How does a binder cover a greasy patch of helix when the rim of that patch is charged and polar? Nonpolar side chains must fit closely in the middle, while polar groups at the edge need partners or access to water. That was the problem posed by this site on a DUF3717 domain-containing protein.

The target sequence was: MNAITLPQIEAAINYWRNVSPSTGDESRLCPEAAALATPYALMIMSHRRELPMADIGDKARDALARWRAAGGE

The starting binder, a nanobody, was: QVQLVESGGGLVQAGGSLRLSCAASGYIFGVLMMGWYRQAPGKERELVAGIFIKTGSTYYADSVKGRFTISRDNAKNTVYLQMNSLKPEDTAVYYCAAARFRDIIELYWGQGTQVTVSS

Predicted complex (target, then binder):
Amino acid sequence: MNAITLPQIEAAINYWRNVSPSTGDESRLCPEAAALATPYALMIMSHRRELPMADIGDKARDALARWRAAGGE
Amino acid sequence: QVQLVESGGGLVQAGGSLRLSCAASGYIFGVLMMGWYRQAPGKERELVAGIFIKTGSTYYADSVKGRFTISRDNAKNTVYLQMNSLKPEDTAVYYCAAARFRDIIELYWGQGTQVTVSS
């Protein structure tokens, strides 16, 4: 609830990639997936399996909230 | 598929400065973040500084804030670590790393460059 786990952020990124597939450039992420990629990269590089929601920017928090409202866990 | 080459390490007296460079080559599309880790003998490798490639936003470990600055050359895929006010406890092998995203993030590592700070 107050933190996001590595599996959760991976699931959220995959959700957004499926809902809004890239058009044009290969590997381009939609705005929601791109916003989530930032905290995801930091978690991997700092070897953190959880990140407090307070440390996540507004766009990423919004993307997570909408993923959860769509049924994501 | 991402190759990282570090340079700029060496021996320096306490209070001195060094500038490390890391050149990325190969298939660098999808690299989200590059950073510098260090590993002192008998210690775990720790992330010292990082830079997000698209935004230029930076991260620093508390132990180096105000003394180290990470930057990126916009014309090349090269990041730098400017290390000022060096202390003996900064002695370590410094590794460049890149986080590349396709389906998941994969980490790529350089060979490391030794930094030795004498008192």

Residues are numbered sequentially along each chain, not by an antibody scheme. The target offered a helical face bearing Ala37, Thr38, Tyr40, Ala41, Leu42, Ile44 and Met45, bordered by Arg17 and a loop carrying Glu26, Ser27 and Leu29. All structures and binding outcomes here were computed, and none was measured. Each design was made from, and compared with, the best one so far, which I will call the parent.

We began with G30L+R102N. The binder's Gly30, in CDR1, had no steady contact, while its Arg102, in CDR3, hydrogen-bonded to the target's Ser27. With these mutations, binding was expected to increase, and the design became the parent. Leu30 lay against the target's Ser27 and Leu29, Asn102 found no lasting partner, and the binder's Leu32 lost touch with Ala41. The new packing plausibly outweighed those losses, though the two mutations were not separated.

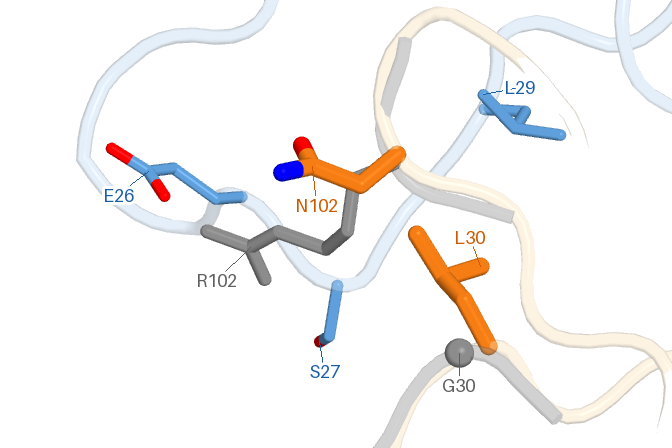
G30L+R102N is shown near the target's Glu26, Ser27 and Leu29, with old side chains gray, new ones orange and target residues blue. Here and below, any dashes link polar atoms that lie close in one sampled model; only those that persist from model to model count as bonds in the text.

Next came G35H+L107G. The binder's Gly35 only grazed the target's Met45, and its Leu107, in CDR3, rested on Ile44. Carrying both, the nanobody was predicted to be a far weaker binder. No reliable pose emerged, so there were no new contacts to read. Crowding by histidine, loss of the leucine, or both could have been responsible.

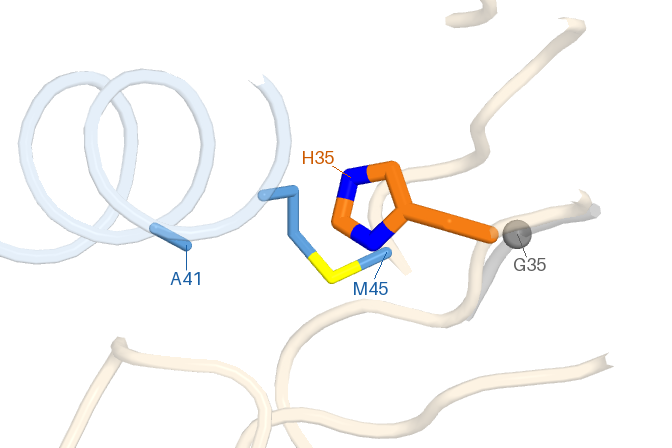
G35H is laid onto the parent's pose beside the target's Ala41 and Met45.

F52L altered a CDR2 residue that sat against the target's Thr38. Once it was introduced, modelled binding became much weaker. Leu52 still touched Thr38 and the binder's Leu32 regained Ala41, but the backbone hydrogen bond from its Ile105 to the target's Tyr40 disappeared. Perhaps the broad aromatic ring had helped seat the whole nanobody.

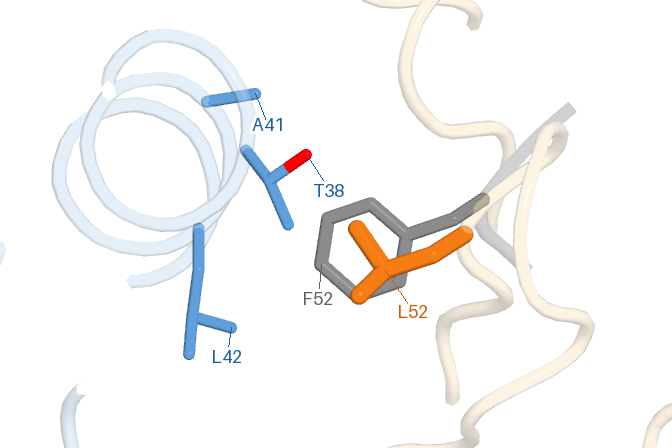
F52L is shown with the target's Thr38, Ala41 and Leu42.

G35A added just a methyl group where the binder's glycine skimmed the target's Met45. With that swap, the nanobody ended up a weaker binder in the prediction. Alanine likewise made only glancing contact, so the contacts did not explain the loss; there may have been little room for a side chain.

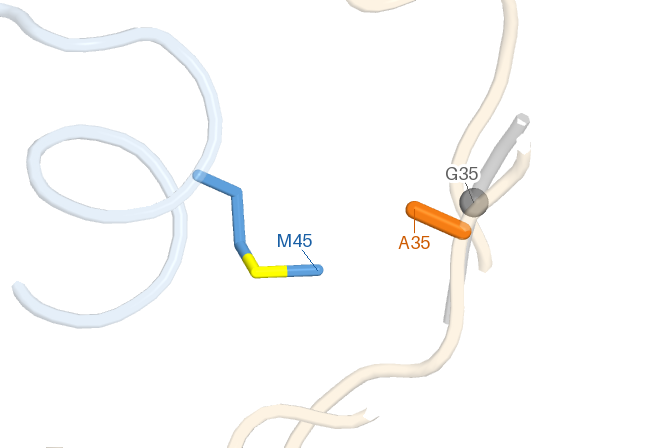
G35A is shown beside the target's Met45.

In S57G+D103R, the binder's Ser57, in CDR2, had no regular partner, whereas its Asp103, in CDR3, formed a salt bridge with the target's Arg17. The computed interaction was stronger than the parent's, and both mutations were kept. The salt bridge was gone, and Gly57 made no steady contact, but the backbone of Arg103 hydrogen-bonded to the target's Asn14. The binder's Ile104 also reached Glu10, and its Phe52 reached Leu42. A small resettling of the loops may have repaid the lost ion pair, though neither mutation can take the credit alone.

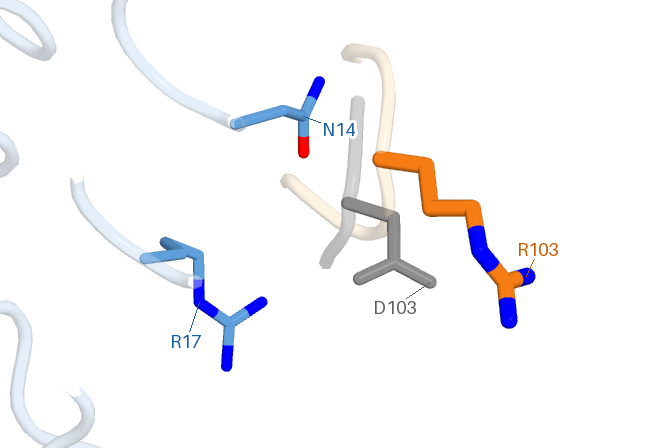
D103R is shown with the target's Asn14 and Arg17.

F101L changed a CDR3 ring that lay against the target's Ile13, Arg17 and Tyr40. After this mutation, predicted affinity was higher, and the design took over as parent. Leu101 nestled against Arg17 and Leu29, the binder's Asn102 gained a backbone hydrogen bond to Arg17, and its Leu32 recovered Ala41. The smaller side chain probably let the loop settle where its backbone could pair with the target.

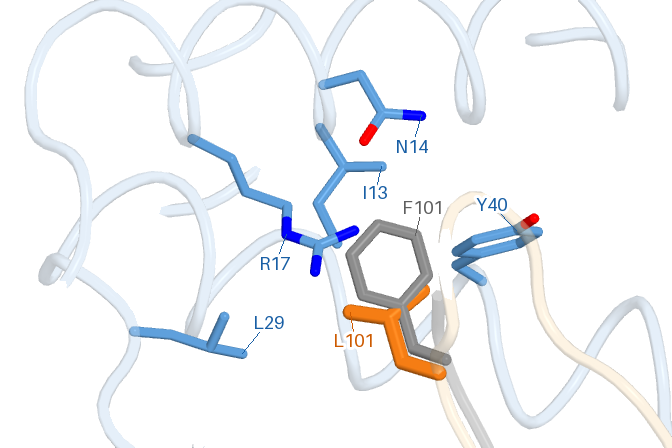
F101L is shown among the target's Ile13, Asn14, Arg17, Leu29 and Tyr40.

I28L+R100K involved the binder's Ile28 in CDR1 and Arg100 in CDR3, neither in sustained contact with the target. Binding was expected to stay level, and the parent stood. The replacements also stayed clear of the target, and each preserved the chemistry of the original.

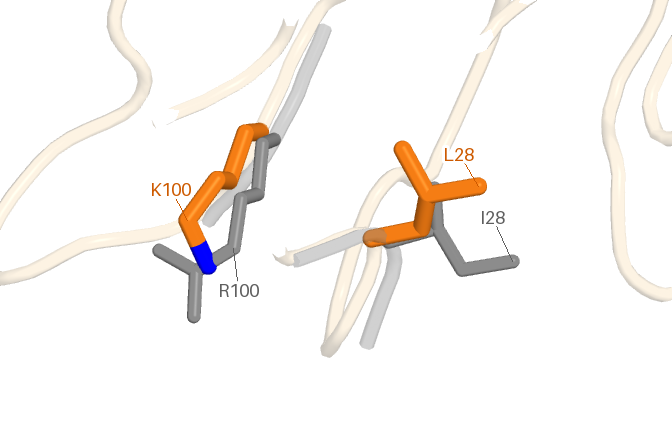
R100K and I28L are shown, with no target residue close enough to draw.

K54A removed a charge from CDR2, where the binder's lysine had no stable target partner. The variant was predicted to bind much like the parent and was not kept. Alanine found no partner either, suggesting that this charge mattered little to the interface.

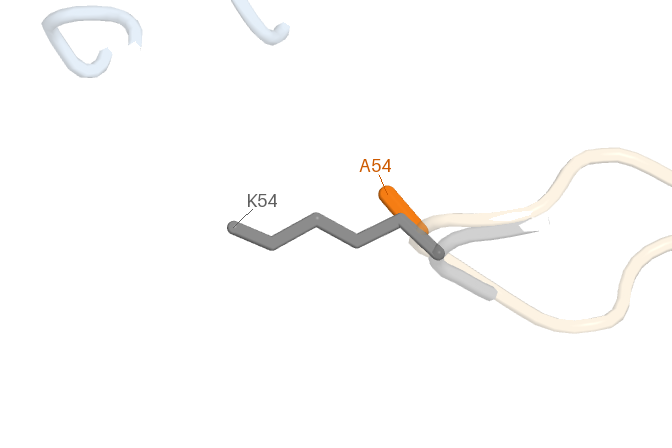
K54A is shown, with no target residue within drawing range.

Then came L30G+L107E. The binder's Leu30 by now covered the target's Glu26, Ser27 and Leu29, and its Leu107 leaned on Ile44. Once both were replaced, modelled binding became far weaker. Gly30 lost hold of the target loop, and the binder's Phe29 slipped off Ser27. Glu107 still met Ile44, but brought a carboxylate to a hydrocarbon surface. Either the lost packing or the poorly matched charge could have been costly.

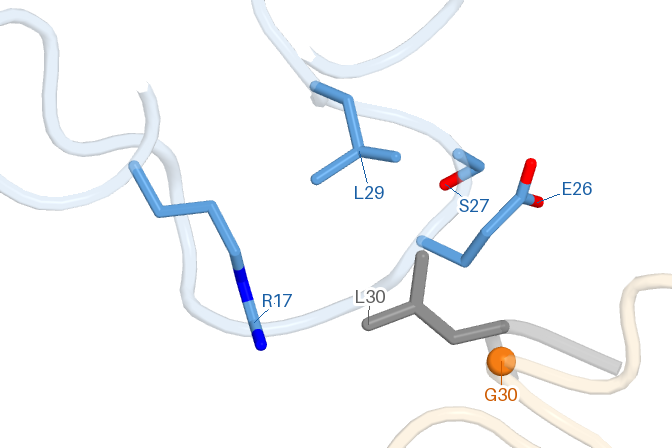
L30G is shown with the target's Arg17, Glu26, Ser27 and Leu29.

I28L+T55S paired the binder's Ile28 with Thr55 in CDR2, both without persistent target contacts. With these swapped in, predicted binding ended up like the parent's, so neither was retained. Leu28 and Ser55 remained off the interface, presumably leaving it undisturbed.

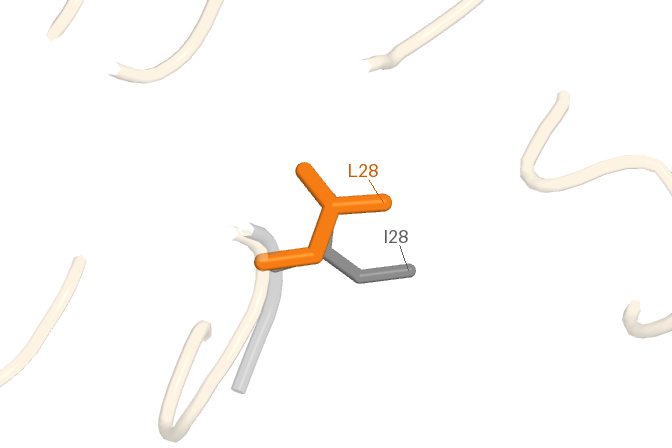
I28L is shown, with no target residue near enough to appear.

T55S was also tried alone, trimming a methyl from that same unengaged binder threonine. The computed interaction matched the parent's. Serine made no steady contact, so the methyl was apparently dispensable.

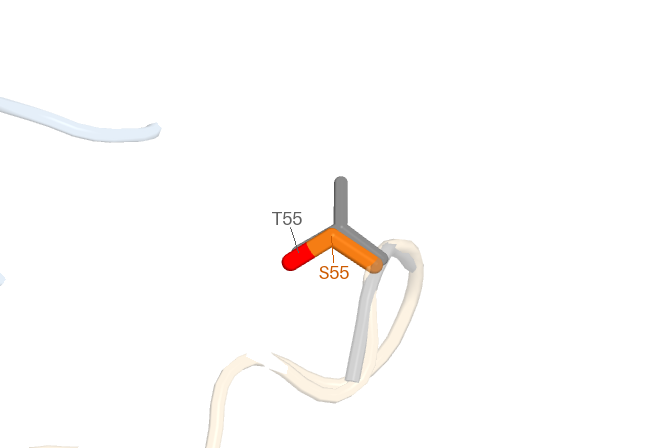
T55S is shown, with no target residue close enough to include.

I28L+K54A combined mutations at two binder positions that lacked regular contacts. Afterwards, predicted affinity was about the same, and the parent stayed. Neither new residue engaged the target, and the combination revealed no hidden benefit.

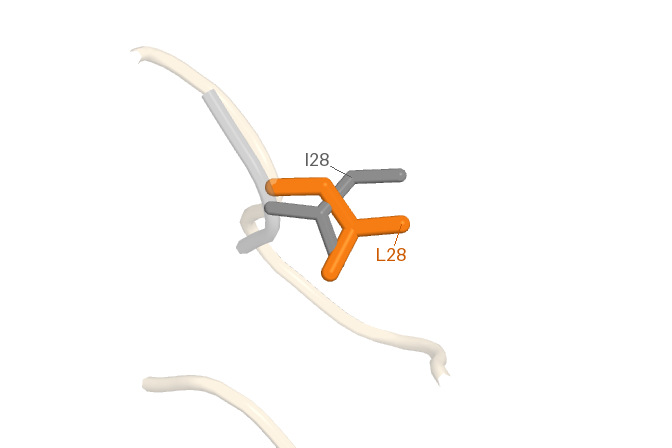
I28L is shown, again with no target residue in range.

F29P replaced a CDR1 ring that rested on the target's Ser27. Binding was expected to remain level with the parent's. Proline held no steady contact, which suggested that the ring had contributed little there. The mutation was not carried forward.

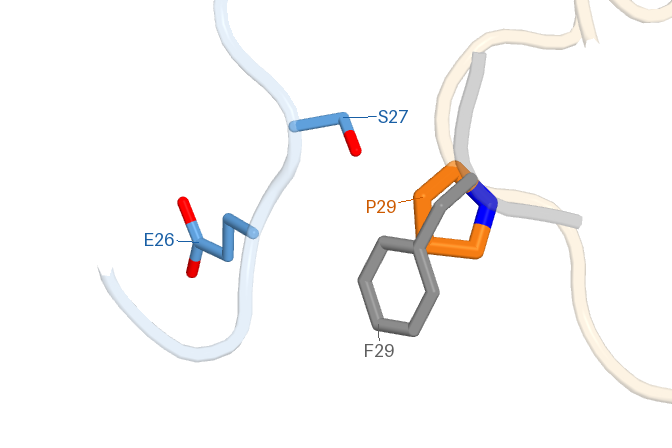
F29P is shown near the target's Glu26 and Ser27.

F29Y+L32I changed that ring on the target's Ser27 together with the binder's Leu32, which touched Ala37 and Ala41. Carrying both, the nanobody was predicted to be no different as a binder, and the parent remained. Tyr29 lay against Glu26 instead, while Ile32 covered the same two alanines. Their small nonpolar surface seemed to accept either isomer.

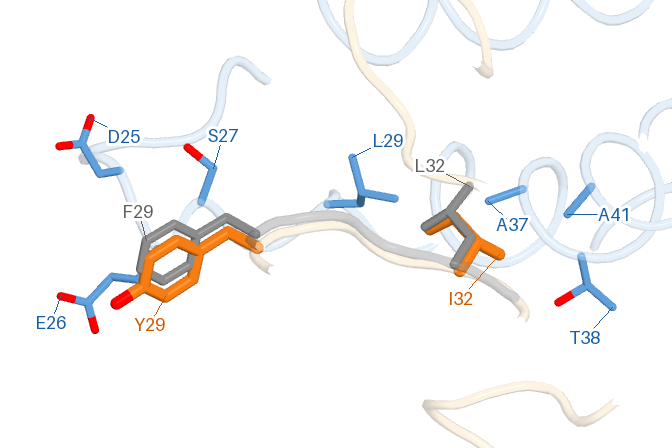
L32I and F29Y are shown with target residues including Glu26, Ser27, Ala37 and Ala41.

F29L+N102G again removed the binder's ring from the target's Ser27, and also changed Asn102, whose backbone bonded to Arg17. Modelled binding became neither tighter nor weaker, and the pair was set aside. Leu29 of the binder only brushed Ser27, while Gly102 kept the hydrogen bond, as a residue bonding through its main chain can.

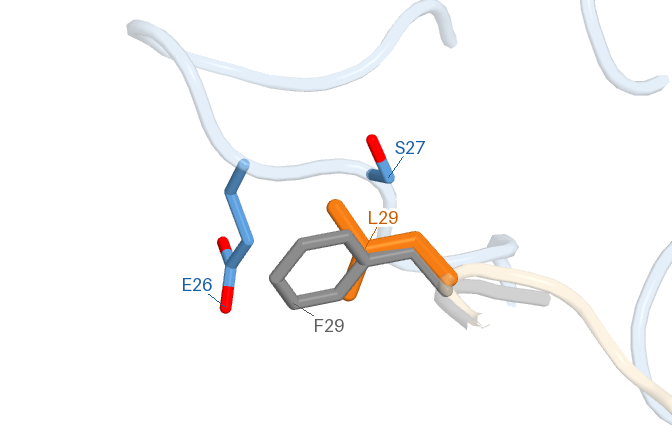
F29L is shown near the target's Glu26 and Ser27.

L30Q+I105V altered the binder's Leu30, on the target's Glu26, Ser27 and Leu29, and its Ile105, which touched Tyr40, Ala41 and Ile44 and made a backbone hydrogen bond to Tyr40. With these swaps, the nanobody ended up a weaker predicted binder. Gln30 traded its packing for a hydrogen bond to the Ser27 backbone, and the binder's Phe29 lost Ser27. Val105 kept its bond but no longer reached Ala41. Both positions gave up nonpolar contact, a likely cost that could not be divided between them.

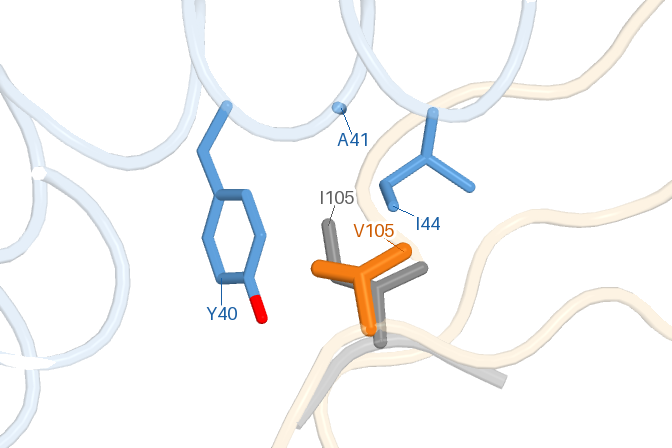
I105V is shown with the target's Tyr40, Ala41 and Ile44.

G35V put a branched side chain where the binder's glycine lightly touched the target's Met45. The computed interaction was weaker than the parent's. Val35 did press against Met45, as did the binder's Leu107, but its Leu47 lost Ser46. Taken with alanine and histidine, this suggested that added bulk here disturbed the fit, even when it made new contacts.

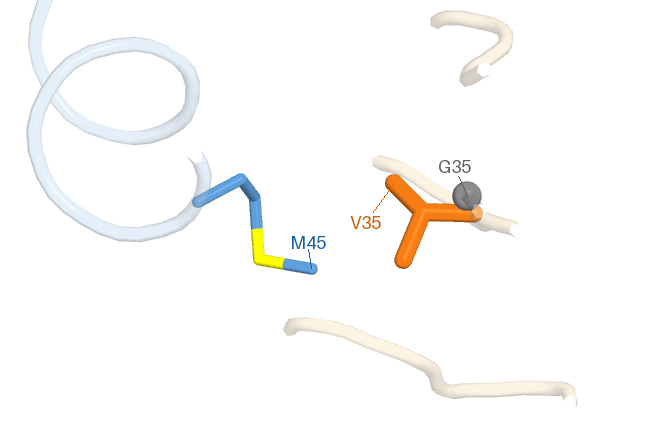
G35V is shown beside the target's Met45.

The best design overall therefore carried G30L+S57G+F101L+R102N+D103R. It had a confidently modelled interface and was predicted to bind far better than the starting nanobody.

Its sequence was: QVQLVESGGGLVQAGGSLRLSCAASGYIFLVLMMGWYRQAPGKERELVAGIFIKTGGTYYADSVKGRFTISRDNAKNTVYLQMNSLKPEDTAVYYCAAARLNRIIELYWGQGTQVTVSS

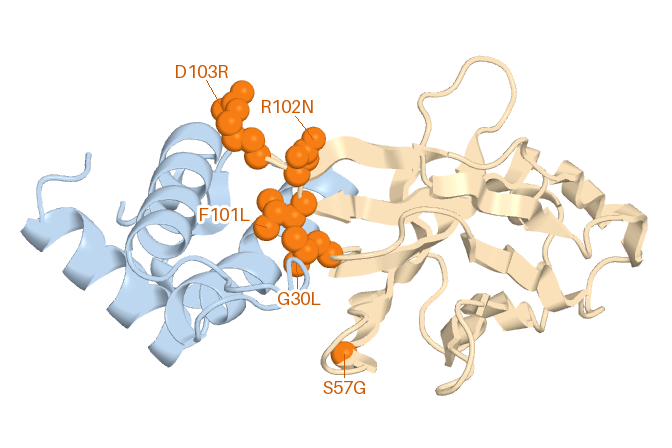
The whole final complex is shown with the target pale blue, the binder pale orange and the side chains that differ from the start as orange spheres.

So what did this target want? The predictions favored nonpolar cover for its helical face: the binder's Phe52 on Thr38 and Leu42, leucine or isoleucine at position 32 on the alanines, Ile105 across Tyr40, Ala41 and Ile44, and Leu107 on Ile44. The binder's Met33, Tyr37, Leu47 and Ala99 surrounded the target's Met45, with Tyr37 bonding to its backbone, and Tyr59 covered Leu42, though none of these was varied.

At the rim, the predictions favored leucines at binder positions 30 and 101 against the target's loop, and a CDR3 backbone able to hydrogen-bond to Asn14, Arg17 and Tyr40. The starting salt bridge was not essential, and binder positions 28, 29, 54, 55, 100 and 102 tolerated the alternatives tried in the later designs. The predictions argued against replacing Gly35 with anything larger or exchanging Phe52 for leucine. Less certainly, because those mutations came in pairs, they also disfavored smaller or polar replacements for Leu30 and Leu107, and the shortening of Ile105.